The target is the uncharacterized protein YobB from Escherichia coli.

Target sequence: MSFWKVAAAQYEPRKTSLTEQVAHHLEFVRAAARQQCQLLVFPSLSLLGCDYSRRALPAPPDLSLLDPLCYAATTWRMTIIAGLPVEYNDRFIRGIAVFAPWRKTPGIYHQSHGACLGRRSRTITVVDEQPQGMDMDPTCSLFTTGQCLGEPDLLASARRLQFFSHQYSIAVLMANARGNSALWDEYGRLIVRADRGSLLLVGQRSSQGWQGDIIPLR

Starting binder: SIEDEFERVIRVLEGLIKDLRLEGLYKRAEKVKEAKEEVIKAYEKGYIPVKIVFKKPEDPNVLIVIIEFITIEEALKL

Folding the sequences together gives this model.
Amino acid sequence: MSFWKVAAAQYEPRKTSLTEQVAHHLEFVRAAARQQCQLLVFPSLSLLGCDYSRRALPAPPDLSLLDPLCYAATTWRMTIIAGLPVEYNDRFIRGIAVFAPWRKTPGIYHQSHGACLGRRSRTITVVDEQPQGMDMDPTCSLFTTGQCLGEPDLLASARRLQFFSHQYSIAVLMANARGNSALWDEYGRLIVRADRGSLLLVGQRSSQGWQGDIIPLR
Amino acid sequence: SIEDEFERVIRVLEGLIKDLRLEGLYKRAEKVKEAKEEVIKAYEKGYIPVKIVFKKPEDPNVLIVIIEFITIEEALKL
């Protein structure tokens, strides 16, 4: 198993412009780069400040405004996963953008299609939905998901993700806005869980398994 | 280890078979079982899967499984 260092961003959502959201994302990208992370996952709809769970979503942003994240992915050799709206059947729904070091444009996905990382591992990112086994590549060693949940939905989602990790023998990295981001190993064991605050939740895979850490921002 | 990776893939495929049977999707469950057997046979010959894709047409009795293999020797270099 290759050594692998991954991170989930956690912070209190902000109601700011897309340009300011991108700048804020870059703060986390630089922090993850200082930790030598190869993957950074943001909460659901992170590029919009995460607060659209009950309202109609706005139109997708101009992707050219996301260029700084493309440059950062290349510069730091880091895969970055962030949330944004996408257009589907005349509606705007939740989706993700995947900024990969080997790509000049982000990959845009509007449901649990998964994103491939590295040579022998892939991630499946689920936007606000419980993953199903048939949506997962069995050869993946890490599943990632961005969430923006409060109680009680947070507790229920965490329990479902832990059960999923155990049932399908896959590590799970959850980036949840506001708090309780978490990492479970491929046995369903909780490796690390964040409380509240602005931070990176970091996981490191080695021959001895997963280890976790919390890196406060500031 | 490579053996741990192989065993994990087998456990995932077994879980999918069980879930499909519980949903009444017996033809799809059989297709996953065939894929599991193929992975086992490949491992005995020195191969391990690096990608497994399930394609789900509208017909619930149809499942297409695509498996990409590499040799265990190649996997150890990654």

Every structure and outcome here reflects a computed view of the interface, not a laboratory measurement.

Step 1 makes the edit K56F. The binder's Lys56, in a loop, rests against the target's Met134 and forms a salt bridge with Asp135. True or false: relative to the starting design, K56F would favor binding.

Prediction: false; it would strongly disfavor binding, so the starting sequence remains the working design. The variant cannot be placed confidently on the target. Phenylalanine has no charge to offer Asp135, which may explain the loss.

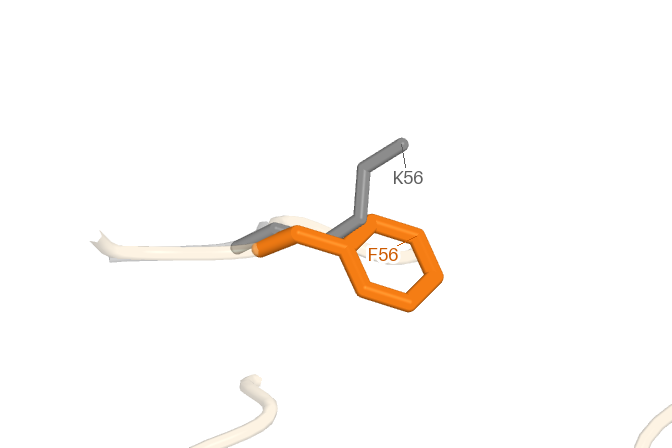
K56F, with the old binder overlaid on the new pose, the old side chain gray and the new one orange; target residues, blue in close-ups, are too distant to appear here. These views use one predicted model apiece and draw its polar contacts as dashes; the discussion ignores those that don't recur across predictions.

Step 2 combines R8S, L16W and I52T. In the binder's first helix, Arg8 hydrogen-bonds to the backbone of target Pro138, Thr139, Cys140 and Ser169, while Leu16 lies against target Gly133, Met134 and Tyr168. Ile52, in the binder's first strand, makes a backbone hydrogen bond to target Asp137 and touches Pro138 and Thr139. Is the expected effect on affinity positive, negative, or null?

Prediction: negative, and the edits are dropped. No reliable pose emerges. Serine is probably too short to replace arginine's bonds, but any of the edits could be responsible.

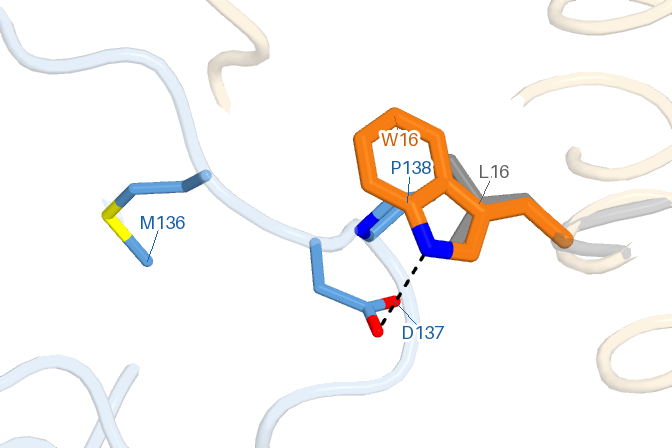
L16W with target Met136, Asp137 and Pro138, the old binder overlaid on the new pose.

Step 3 tries R8Y alone, replacing the same backbone-bonding arginine of the binder. How should this variant rank against the working design in predicted binding?

Prediction: far below it, so Arg8 stays. The binding mode becomes uncertain. Arginine's long, branched side chain can donate hydrogen bonds in several directions, which tyrosine probably cannot imitate.

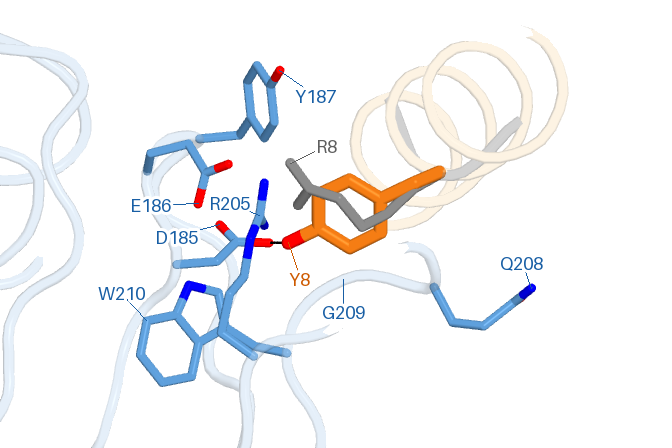
R8Y with target Asp185, Glu186, Tyr187 and Trp210 among the residues drawn, the old binder overlaid on the new pose.

Step 4 is V9M, in the binder's first helix, where Val9 touches target Pro138 and Thr139. True or false: this edit would favor binding.

Prediction: false; binding would be about the same, and Val9 stays. Met9 touches only Thr139. Binder Lys77 gains a backbone hydrogen bond to target Arg119, while binder Pro49 loses target Thr139, and binder Ala75 and Leu78 lose target Arg120. These shifts may roughly cancel.

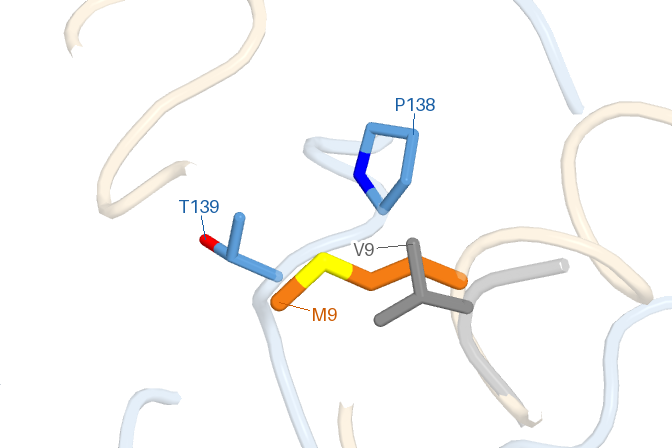
V9M with target Pro138 and Thr139.

Step 5 makes P49T in the binder's first strand, where Pro49 leans on target Thr139. Is the expected effect on affinity positive, negative, or null?

Prediction: strongly negative, with no dependable pose, so Pro49 is retained. Step 4 loses the Thr139 contact at no net cost, so proline's rigidity may matter more than that contact.

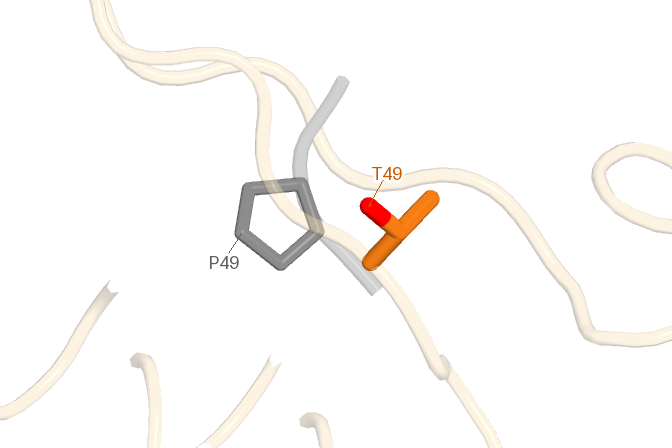
P49T, the old binder overlaid on the new pose, with no target residue within drawing range.

Step 6 is L78E. Leu78, at the binder's C-terminus, lies against target Arg119 and Arg120. Where should this variant rank in predicted binding?

Prediction: above the working design, which it replaces. Glu78 still touches Arg119 and forms salt bridges with it and Arg120, while binder Ala75 now nestles against Arg120. A negative charge seems to suit this positive patch better than a hydrocarbon does.

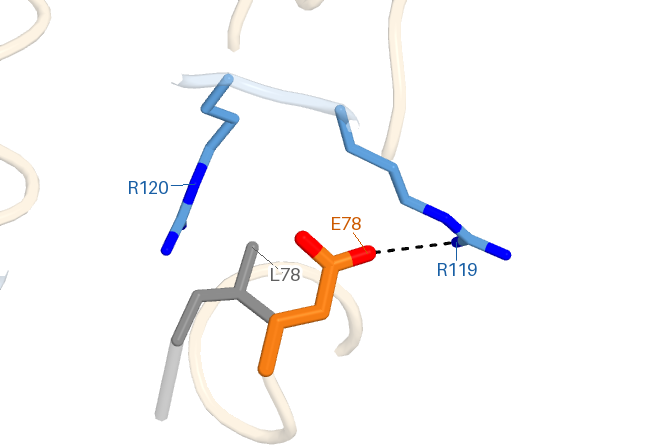
L78E with target Arg119 and Arg120.

Step 7 adds G15A to the design carrying Glu78. Gly15, in the binder's first helix, has no consistent target contact. True or false: alanine here would favor binding.

Prediction: false; it would strongly disfavor binding, and the edit is set aside. The binder has no confident placement. Alanine generally suits helices, and the contacts do not explain this result.

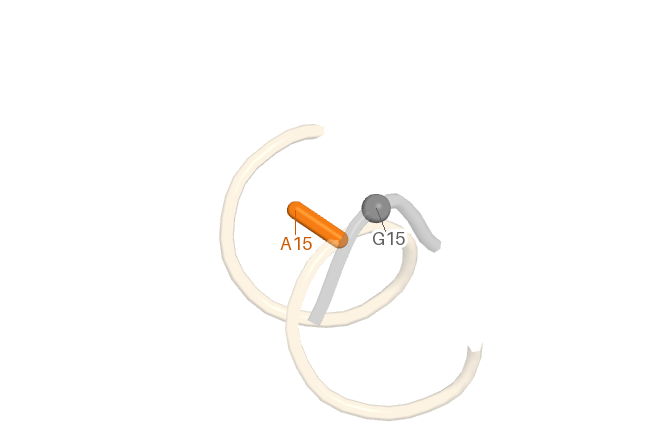
G15A, the old binder overlaid on the new pose, with no target residue near enough to draw.

Step 8 pairs V9L with A75Y. Binder Val9 touches target Pro138 and Thr139. Ala75, in the binder's third helix, meets target Arg120 through packing and a backbone hydrogen bond. Is the expected effect on affinity positive, negative, or null?

Prediction: probably negative, so neither edit is kept. Leu9 touches only Pro138, and Tyr75 has no lasting contact. Binder Glu5 loses its packing and salt bridge with Arg120, and binder Pro49 parts from Thr139. The bulky tyrosine may unsettle the area around Arg120, though it is not tested alone.

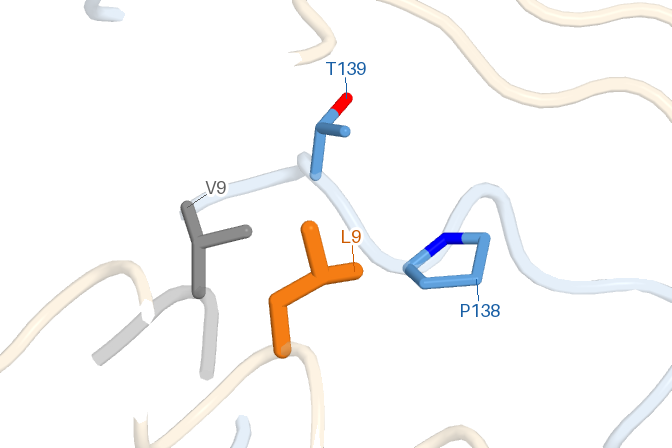
V9L with target Pro138 and Thr139.

Step 9 combines V9Y, L20V and I52H. Binder Val9 and Ile52 both contact target Pro138 and Thr139, with Ile52 also bonding to Asp137. Leu20, in the binder's first helix, touches target Met134. How should this variant rank in predicted binding?

Prediction: far below the working design, which stands. No trustworthy pose is found. Bulkier, more polar rings may fit poorly around Pro138, and valine may fall short of Met134, but these effects cannot be separated.

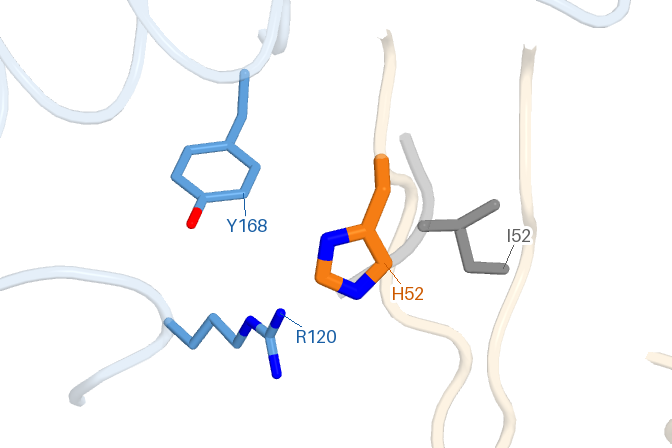
I52H with target Arg120 and Tyr168, the old binder overlaid on the new pose.

Step 10 is K51G. Lys51, in the binder's first strand, only grazes target Arg122, Asp137 and Thr139. True or false: removing its side chain would favor binding.

Prediction: false; it would strongly disfavor binding, and Lys51 stays. The pose becomes uncertain. Flexible glycine may loosen the strand that positions binder Val50 and Ile52 for backbone hydrogen bonds with the target.

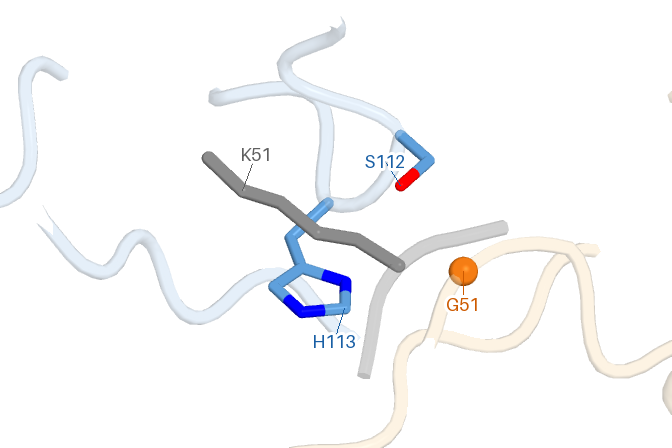
K51G with target Ser112 and His113, the old binder overlaid on the new pose.

Step 11 brings together D4A, V12F and E78D. In the binder's first helix, Asp4 has no regular target contact and Val12 touches target Pro138. Binder Glu78 pairs with target Arg119 and Arg120. Is the expected effect on affinity positive, negative, or null?

Prediction: strongly positive, and all three edits enter the working design. Phe12 spreads across target Gly133, Met136, Pro138 and Tyr168. Asp78 touches and pairs with Arg120 only, and Ala4 stays out of steady contact. Binder Gly15 gains a backbone hydrogen bond to target Gln167, while binder Val50 loses one to target Arg122 and binder Ala75 stops packing against Arg120. The aromatic ring plausibly fills a largely nonpolar patch, although no edit is isolated here.

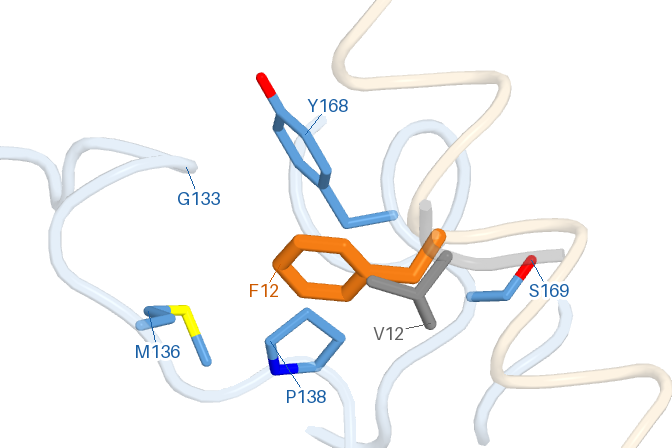
V12F with target Gly133, Met136, Pro138, Tyr168 and Ser169.

Step 12 makes R8H, F12I and D19I in the binder's first helix. Arg8 bonds to the target backbone and touches target Ser169 and Glu186, Phe12 covers the patch just described, and Asp19 hydrogen-bonds to target Gln167 and Tyr168. Where should this variant rank in predicted binding?

Prediction: far below the working design, so it is discarded. Its placement is unreliable. Histidine lacks arginine's reach, and isoleucine offers neither a ring nor side-chain hydrogen bonds, so several losses may combine.

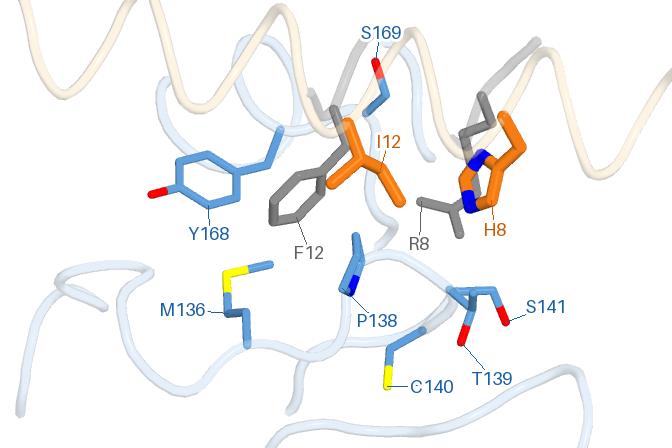
R8H and F12I with target Met136, Pro138, Thr139, Cys140, Ser141, Tyr168 and Ser169.

Step 13 pairs R8W with L13Y in the same helix. Binder Arg8 holds the target backbone as before, and binder Leu13 touches target Pro138. True or false: these edits would favor binding.

Prediction: false; they would strongly disfavor it, and neither is kept. The variant settles into no clear pose. Losing arginine's hydrogen bonds would fit every Arg8 replacement so far, though Tyr13 may also crowd the site.

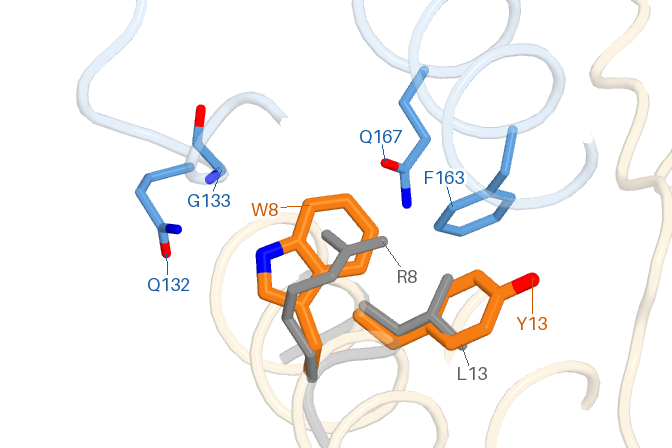
R8W and L13Y with target Gln132, Gly133, Phe163 and Gln167, the old binder overlaid on the new pose.

Step 14 combines R11S and F12I. In the binder's first helix, Arg11 hydrogen-bonds to target Ser169, and Phe12 lies over the patch around target Pro138 and Tyr168. Is the expected effect on affinity positive, negative, or null?

Prediction: strongly negative, leaving the working design unchanged. New contacts cannot be assigned with confidence. Both side chains shrink, so the cause could be a lost hydrogen bond, poorer packing, or both.

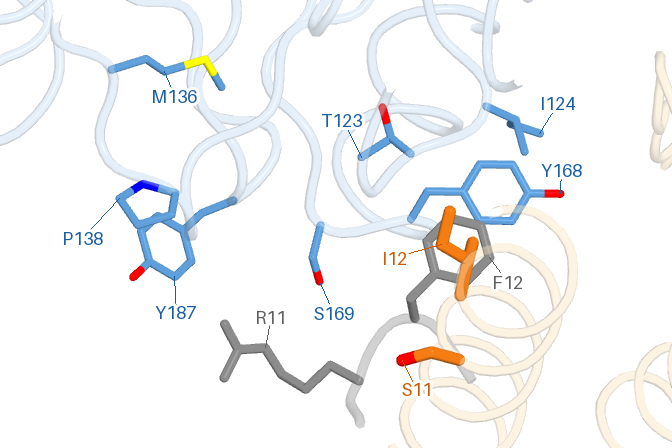
F12I and R11S with target residues including Met136, Pro138, Tyr168 and Ser169.

Step 15 joins G15A with A42G. Binder Gly15 now makes a backbone hydrogen bond to target Gln167, while Ala42, in the binder's second helix, has no persistent target contact. How should this variant rank in predicted binding?

Prediction: slightly above the working design, and both edits are kept. Ala15 rests against target Gln167 and Tyr168, and Gly42 makes no steady contact. The contrast with step 7 suggests that the edits of step 11 put position 15 where a methyl group is useful, although A42G could also contribute.

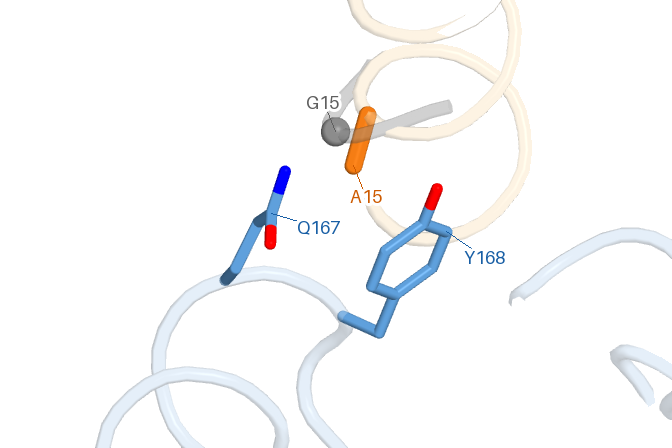
G15A with target Gln167 and Tyr168.

The best design overall carries D4A, V12F, G15A, A42G and L78D. It is predicted to bind far better than the start, with a confidently modelled interface.

Final binder: SIEAEFERVIRFLEALIKDLRLEGLYKRAEKVKEAKEEVIKGYEKGYIPVKIVFKKPEDPNVLIVIIEFITIEEALKD

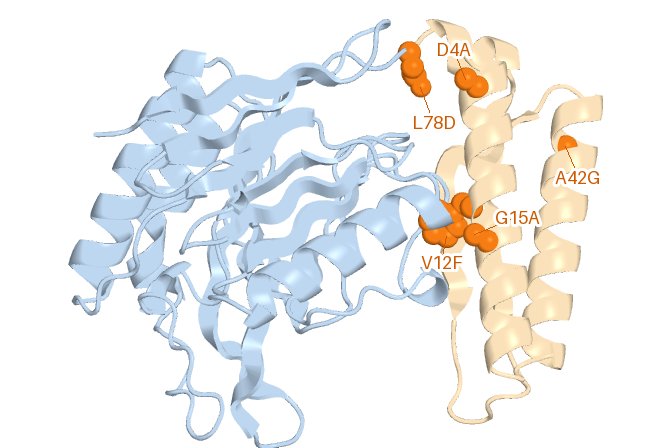
The final complex, with the target pale blue, the binder pale orange and side chains that differ from the start as orange spheres.

The predictions favor a binder that covers the target loop from Gly133 to Thr139, and nearby Tyr168, with nonpolar side chains. In the binder, Val9, Phe12, Leu13, Leu16, Leu20, Ile52, Phe54 and Leu63 provide that surface. An aromatic ring appears to suit position 12, and alanine suits position 15 only in some sequence contexts.

Around this core, they favor well-matched polar groups: binder Arg8 for the target backbone, Arg11 for target Ser169, Asp19 for target Gln167 and Tyr168, and Lys56 for target Asp135. Acidic residues at binder positions 5 and 78 complement target Arg120.

They disfavor replacing the binder's Arg8, trading Lys56 for an uncharged ring, or disturbing the first strand with threonine at position 49 or glycine at 51. Even a residue with little target contact may be needed to hold its neighbors in place.